Side-chain requirements of a nanobody modelled against PurS

The starting design was a 125-residue nanobody whose CDR loops lay across a helix and the neighbouring strand of PurS, a phosphoribosylformylglycinamidine synthase subunit from a candidate division WOR-3 bacterium. All structures and statements about binding here came from computation, not experiment. Numbering is sequential along each chain and follows no antibody scheme.

Target sequence: MPDFRVSVIVRMREDLPEPQGMALEKVLKRLGYDKIREIRVGKVIEFNASGESKEEVKKVVENLAKSIFSNPVIEDFEIRIEEQ

Starting design: DVQLVESGGGLVQPGGSLRLSCAASGRTSDIMVIGWFRQAPGKEREFVVAIKFNGETDDAVSLEGRFTISRDNAKNTVYLQINSLRPEDTAVYYCASDLIYRPNRPLKPSEVDYWGQGTLVTVSS

In silico complex, binder last:
Amino acid sequence: MPDFRVSVIVRMREDLPEPQGMALEKVLKRLGYDKIREIRVGKVIEFNASGESKEEVKKVVENLAKSIFSNPVIEDFEIRIEEQ
Amino acid sequence: DVQLVESGGGLVQPGGSLRLSCAASGRTSDIMVIGWFRQAPGKEREFVVAIKFNGETDDAVSLEGRFTISRDNAKNTVYLQINSLRPEDTAVYYCASDLIYRPNRPLKPSEVDYWGQGTLVTVSS
């Protein structure tokens, strides 16, 4: 079966506050990095996936990104898939 | 690499219709989103319409549904159907592809991985 490398980036929706970035911004302010603002932290989920075709893998990964890797109420995601 | 070649541009009368083609070649299975932008003289390149790998389409609200995208997977070709043409539709039309799937918003020019050469559409007065 063909093998694929998948990268899913998950971020909080732009219209929502992101607490980890806010905490980092406070730390940086205390350290004197005042010119850095609006820090937002996300996650990258990388994995290998096998499938009969790249189109099949795209559909599976889309479903996982919506349902398991992200909370669609508060997060957005991006998917990149490369054949190995 | 992905290569995109547009065709079908030309001179049309107001109220007319035109169909543009974009033939994709190379690593086409890497494409997540493919669509169309246009650039009128003196203006920035603007989004027109795109189709995603899952068949969903996005179109610019300002174009009032006059621009329709379709895809022929067997030929690795997407089409832009332009209806009810107006003089302000005069522009160079570019095929564009993105290797990253970003649901829930239109493709931005800065996110395009591969551009076509463009095809000129002129709507006469």
């Amino acid at each position: 079966m063909p093998d694929f490398r998948v990268s899913v980036i998950v971020r909080m929706r732009e219209d929502l506050p992101e607490p980890q970035g806010m905490a980092l911004e406070k730390v940086l302010k205390r350290l004197g990095y005042d010119k850095i603002r609006e820090i937002r932290v996300g996650k990258v989920i990388e994995f290998n996936a096998s499938g009969e075709s790249k189109e099949e893998v795209k559909k599976v990964v889309e479903n996982l990104a919506k349902s398991i890797f992200s909370n669609p109420v508060i997060e957005d995601f991006e998917i990149r898939i490369e054949e190995q | 690499d992905v290569q995109l070649v547009e065709s079908g541009g030309g001179l049309v009368q107001p109220g007319g219709s035109l169909r543009l083609s974009c033939a994709a070649s190379g690593r086409t299975s890497d494409i997540m989103v493919i669509g169309w932008f246009r650039q009128a003289p003196g203006k920035e390149r603007e989004f027109v319409v795109a189709i995603k790998f899952n068949g969903e389409t996005d179109d610019a609200v300002s174009l009032e549904g006059r621009f329709t995208i379709s895809r022929d997977n067997a030929k690795n070709t997407v089409y832009l159907q332009i209806n009810s043409l107006r003089p302000e539709d005069t522009a160079v039309y570019y095929c564009a592809s993105d290797l990253i799937y970003r649901p829930n918003r239109p493709l931005k020019p800065s996110e395009v991985d591969y551009w076509g050469q463009g095809t000129l559409v002129t709507v006469s007065s």

CDR1 met the helix, with Asp30 forming a salt bridge to target Lys54 and the loop's backbone hydrogen bonding to target Lys54 and Lys58. From CDR2, Phe53 rested against target Lys58, Lys59 and Glu62. CDR3 followed the strand, where Tyr101 paired backbones with target Ile79 and Arg102 formed a salt bridge to target Glu78. Each mutant was compared with the working design, the best sequence up to that point.

Arginine in place of Ile31 in CDR1 gave much lower predicted affinity. Isoleucine had bonded to target Lys58 through its backbone, and the mutant could not be placed reliably. A long cation may have been poorly suited to this lysine-rich stretch of helix.

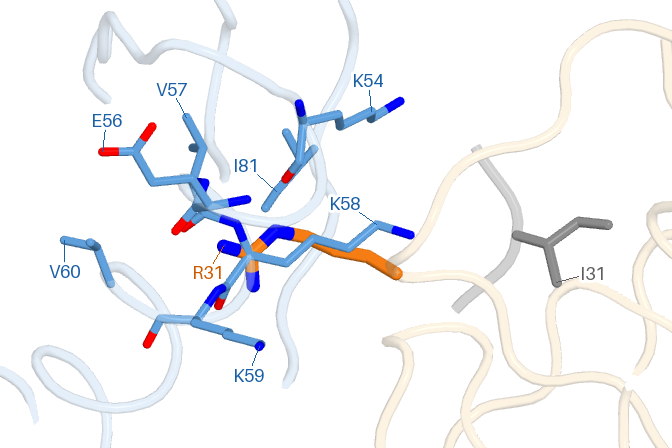
Arginine (orange) in place of Ile31 (gray), overlaid on the earlier pose, with target residues including Lys54, Lys58 and Ile81 in blue. Each close-up shows one of several predicted models, with close polar atoms joined by dashes; only those that persist from model to model count as bonds in the text.

With leucine in place of Tyr101 in CDR3, predicted affinity was far lower. Leucine kept the backbone pairing with target Ile79 and still touched Glu62, but lost the hydrogen bond to Glu62 and the packing against target Phe77. The shorter aliphatic side chain apparently could not span helix and strand as tyrosine had.

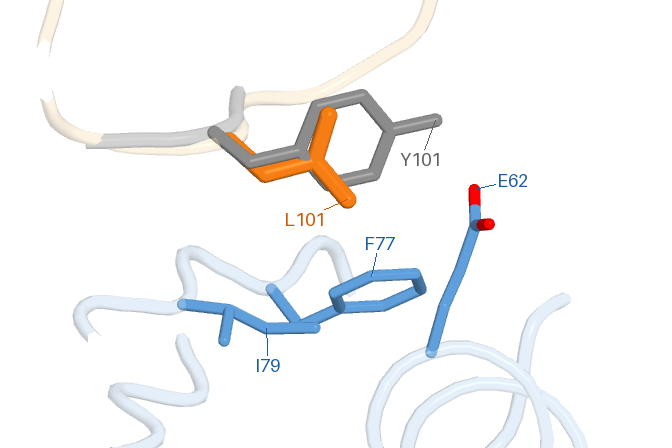
Leucine in place of Tyr101, with target Glu62, Phe77 and Ile79.

Methionine in place of Ile31 left predicted affinity essentially unchanged and was not kept. The backbone hydrogen bond to target Lys58 persisted, suggesting that another hydrophobic side chain could support the same loop shape.

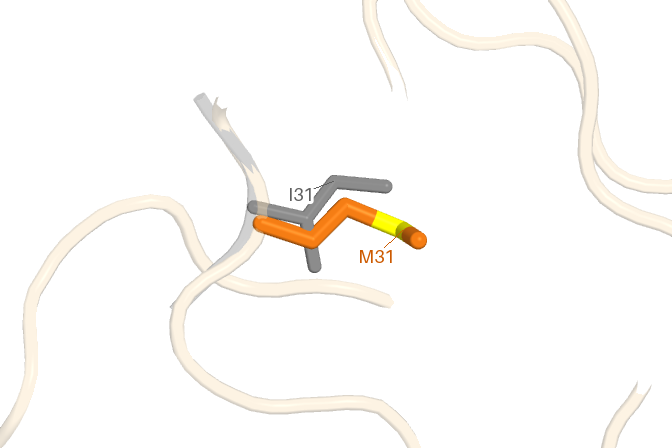
Methionine in place of Ile31, with no target residue near enough to draw.

Valine in place of Arg102 in CDR3 lowered predicted affinity sharply. Valine still lay against target Glu78 but had no charge with which to form the salt bridge. New hydrogen bonds from CDR1 to target Glu83 evidently did not make up for it.

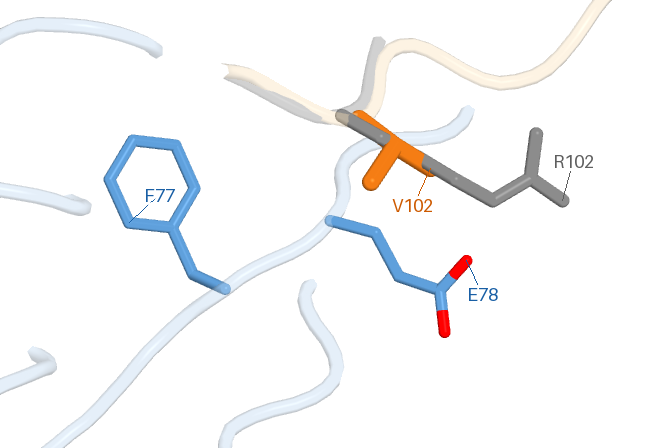
Valine in place of Arg102, beside target Phe77 and Glu78.

The mutant with glutamate in place of Tyr101 had far lower predicted affinity, and its pose was too uncertain to interpret. Plausibly, it suffered both from losing the ring that had packed against target Phe77 and Ile79 and from bringing a negative charge near target Glu62.

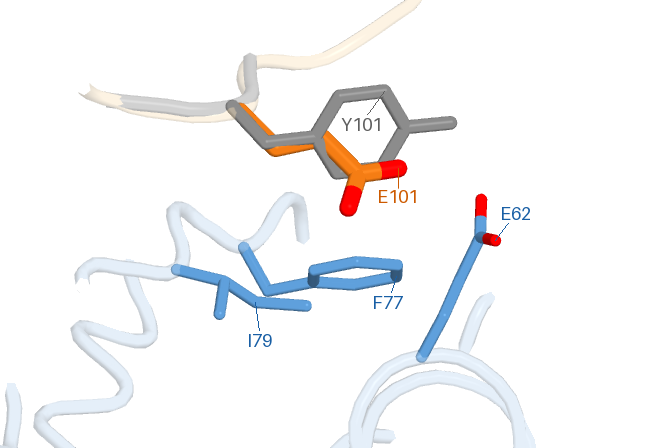
Glutamate in place of Tyr101, with target Glu62, Phe77 and Ile79.

Tryptophan in place of Phe53 in CDR2 resulted in lower predicted affinity. The larger ring stayed against target Lys58 and Lys59 but no longer met Glu62. Binder Ser29 also lost its backbone bond to Lys58, and Tyr101 its contact with target Phe77, as though the extra bulk had shifted the neighbouring loops.

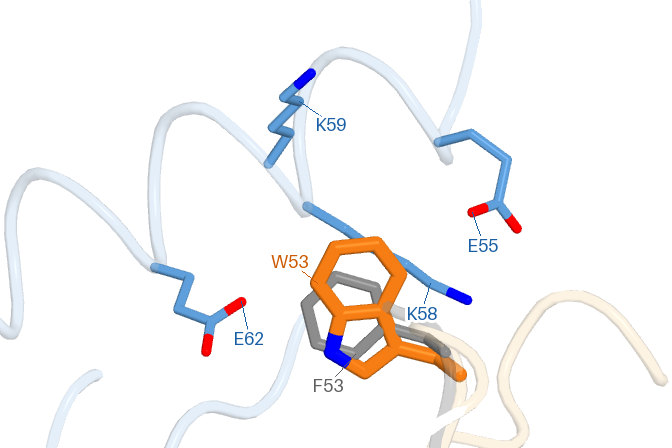
Tryptophan in place of Phe53, with target Glu55, Lys58, Lys59 and Glu62.

Glycine in place of Phe53 made predicted affinity much lower, and no dependable model of the complex emerged. The substitution removed the ring that had covered the aliphatic stems of target Lys58, Lys59 and Glu62, and may also have loosened CDR2.

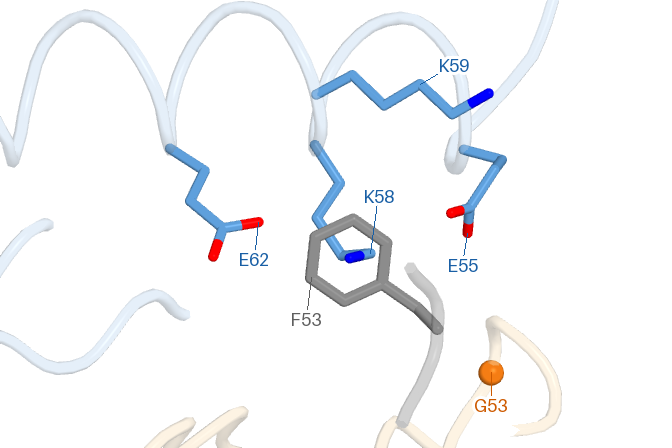
Glycine in place of Phe53, with target Glu55, Lys58, Lys59 and Glu62.

With serine in place of Pro103 in CDR3, predicted affinity was higher, and this mutant became the working design. Proline had simply rested against target Phe77; serine kept that contact and added hydrogen bonding to the Phe77 backbone, including a main-chain pairing. Proline has no amide hydrogen to donate, so its replacement probably let the loop pair further along the strand.

Elsewhere, binder Asn104 gained a hydrogen bond to target Asp76, and Arg27 a salt bridge to target Glu83. Binder Met32 moved from target Ile79 to Ile81, while Tyr101 gave up its hydrogen bond to target Glu62.

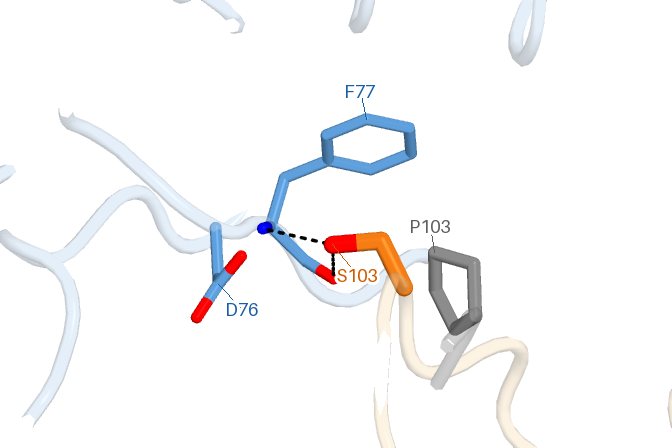
Serine in place of Pro103, beside target Asp76 and Phe77.

Alanine in place of Val112 in CDR3 made no appreciable difference to predicted affinity. Neither residue was in consistent contact with the target, and valine was retained.

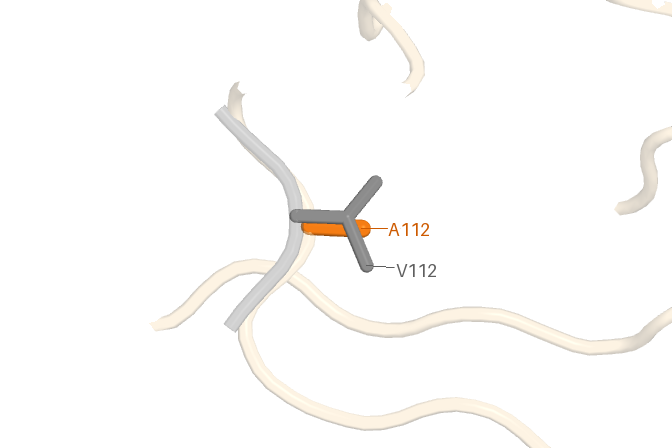
Alanine in place of Val112, with no target residue near enough to draw.

Threonine in place of Asp30 in CDR1 lowered predicted affinity. The salt bridge to target Lys54 gave way to a glancing contact with target Ile81. Binder Ser29 gained contacts with target Lys54 and Glu83, but Phe53 came away from target Lys59 and Tyr101 from target Glu62. The charge pair may therefore have helped seat the nanobody on the helix.

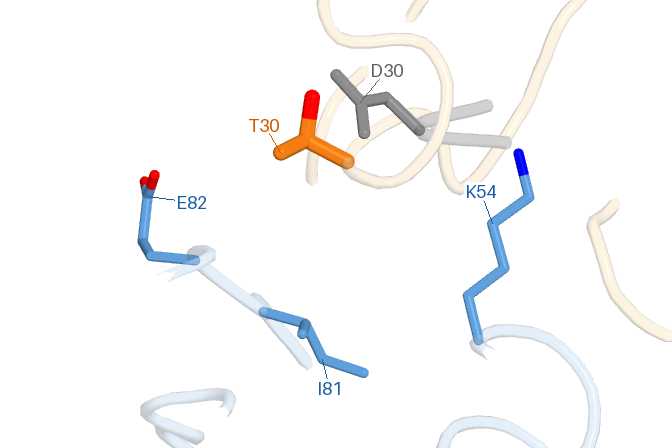
Threonine in place of Asp30, with target Lys54, Ile81 and Glu82.

Leucine in place of Tyr101, now alongside Ser103, again gave lower predicted affinity. As before, pairing with target Ile79 survived and packing against target Phe77 did not. Among other rearrangements, target Glu62 gained a salt bridge from binder Lys52 but lost its contacts with binder Phe53 and Asn54. Since tyrosine no longer hydrogen bonded to Glu62 in the working design, the result suggested that the ring itself mattered.

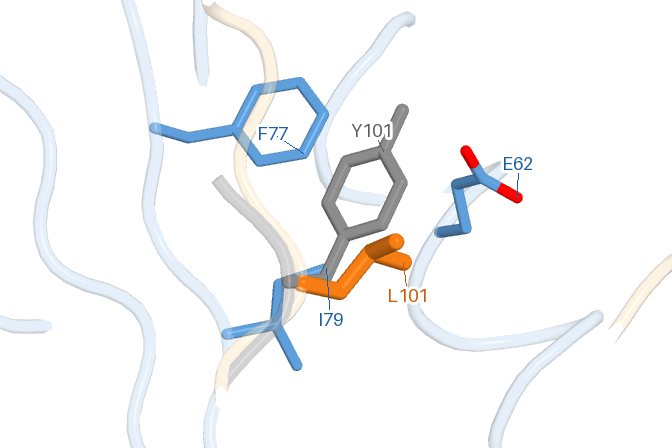
Leucine in place of Tyr101, with target Glu62, Phe77 and Ile79.

Alanine in place of Val33 in CDR1 gave higher predicted affinity and was carried forward with Ser103. Neither side chain made a lasting contact with the target, so direct contacts did not explain the gain. Binder Glu56 was no longer close to target Glu62, however, and the smaller residue may have let the loops settle in a way that relieved this repulsion.

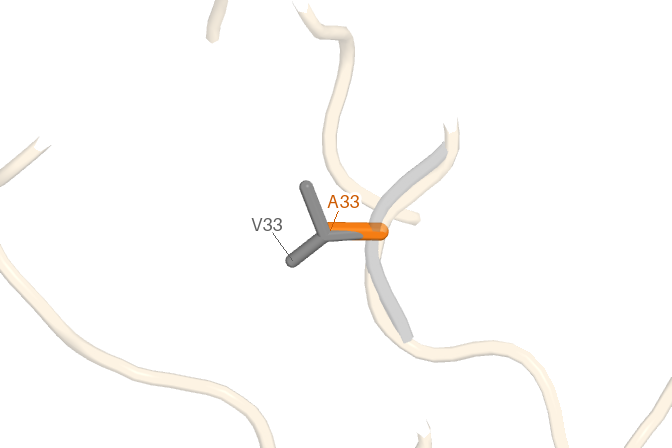
Alanine in place of Val33, with no target residue near enough to draw.

When threonine in place of Asp30 was tested on this new working design, predicted affinity was far lower. Threonine only grazed target Lys54, where aspartate had formed a salt bridge. Packing of Tyr101 against target Glu62 and of Arg102 against target Glu78 also disappeared, again consistent with the charge pair steadying the wider interface.

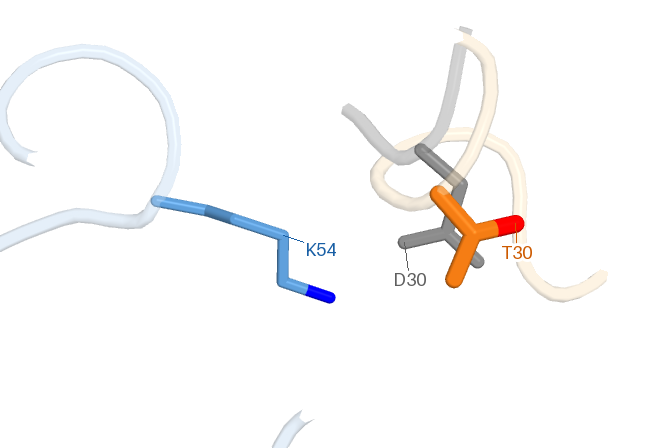
Threonine in place of Asp30, beside target Lys54.

Tryptophan in place of Ser103 led to much lower predicted affinity. It kept the main-chain pairing with target Phe77 and spread onto target Lys66, Pro72 and Asp76, but lacked serine's additional hydrogen bond to the Phe77 backbone. Broader contact was apparently a poor exchange for a small polar group at the strand's edge.

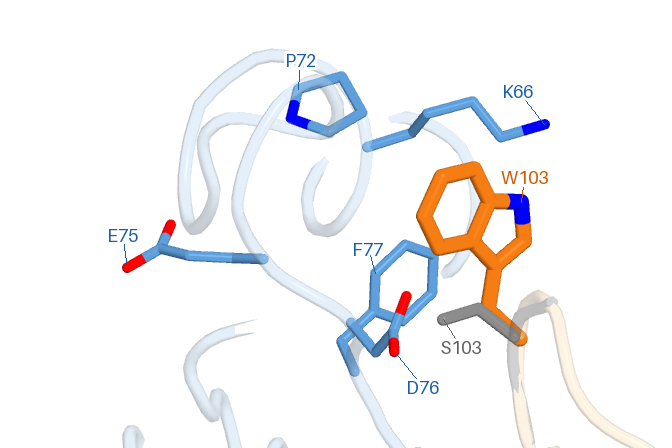
Tryptophan in place of Ser103, with target Lys66, Pro72, Asp76 and Phe77.

With histidine in place of Phe53, predicted affinity was lower by a wide margin. Histidine kept contact with target Lys58 but not with Lys59 or Glu62. Its smaller, more polar ring presumably covered the stems of these side chains less well.

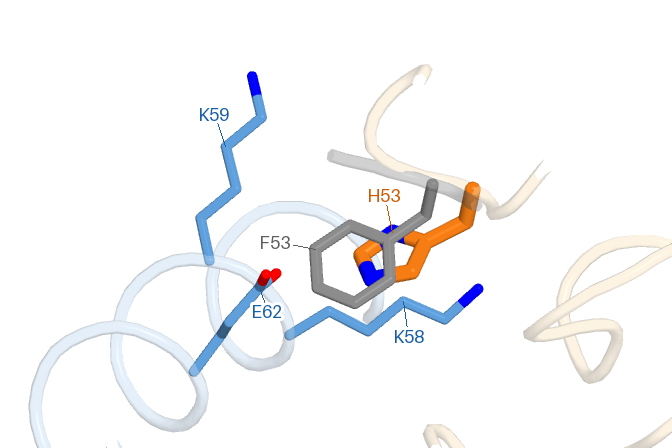
Histidine in place of Phe53, with target Lys58, Lys59 and Glu62.

Leucine in place of Ser29 in CDR1 greatly lowered predicted affinity. Serine had made a backbone hydrogen bond to target Lys58, which leucine could in principle retain, but the mutant's position on the target was uncertain. Crowding of the loop was one possible cause, although no contacts were available to confirm it.

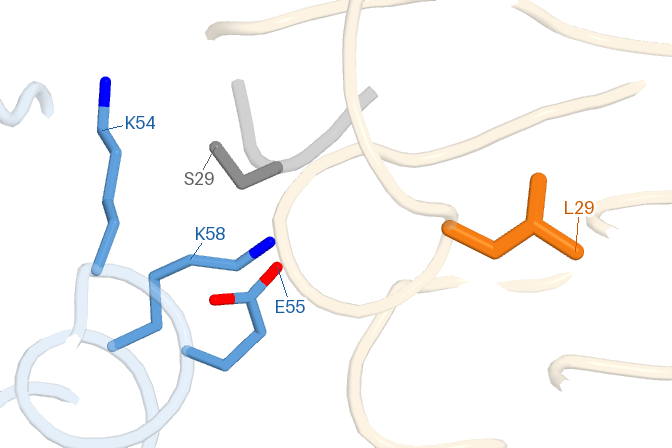
Leucine in place of Ser29, overlaid on the earlier pose, with target Lys54, Glu55 and Lys58.

The best design overall carried serine in place of Pro103 and alanine in place of Val33. Its predicted affinity was far higher than that of the starting design, and its interface was modelled with confidence.

Final design: DVQLVESGGGLVQPGGSLRLSCAASGRTSDIMAIGWFRQAPGKEREFVVAIKFNGETDDAVSLEGRFTISRDNAKNTVYLQINSLRPEDTAVYYCASDLIYRSNRPLKPSEVDYWGQGTLVTVSS

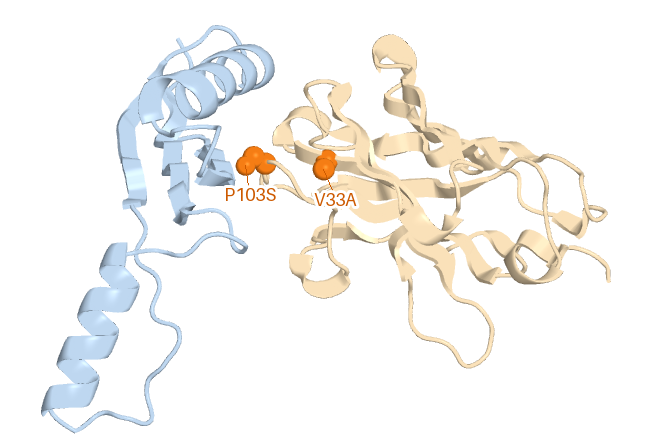
The final complex, with the target pale blue, the binder pale orange and the side chains of Ala33 and Ser103 as orange spheres.

Taken together, the predictions favoured a binder that paired with the target's strand while covering the adjacent helix. Along the strand, this meant backbone bonds from positions 101 and 103 to target Ile79 and Phe77, with tyrosine at 101 and a small polar serine, rather than proline or tryptophan, at 103. On the helix, phenylalanine suited position 53 better than a larger ring, a more polar ring or no side chain. Complementary charges were preferred in both regions, with Asp30 facing target Lys54 and Arg102 facing target Glu78.

In support of these contacts, the models favoured serine at 29, isoleucine or methionine at 31, and alanine at 33. They disfavoured removing either of those salt bridges, adding bulk at 29, 53 or 103, and introducing like charges, whether arginine near the target's helical lysines or glutamate near its Glu62.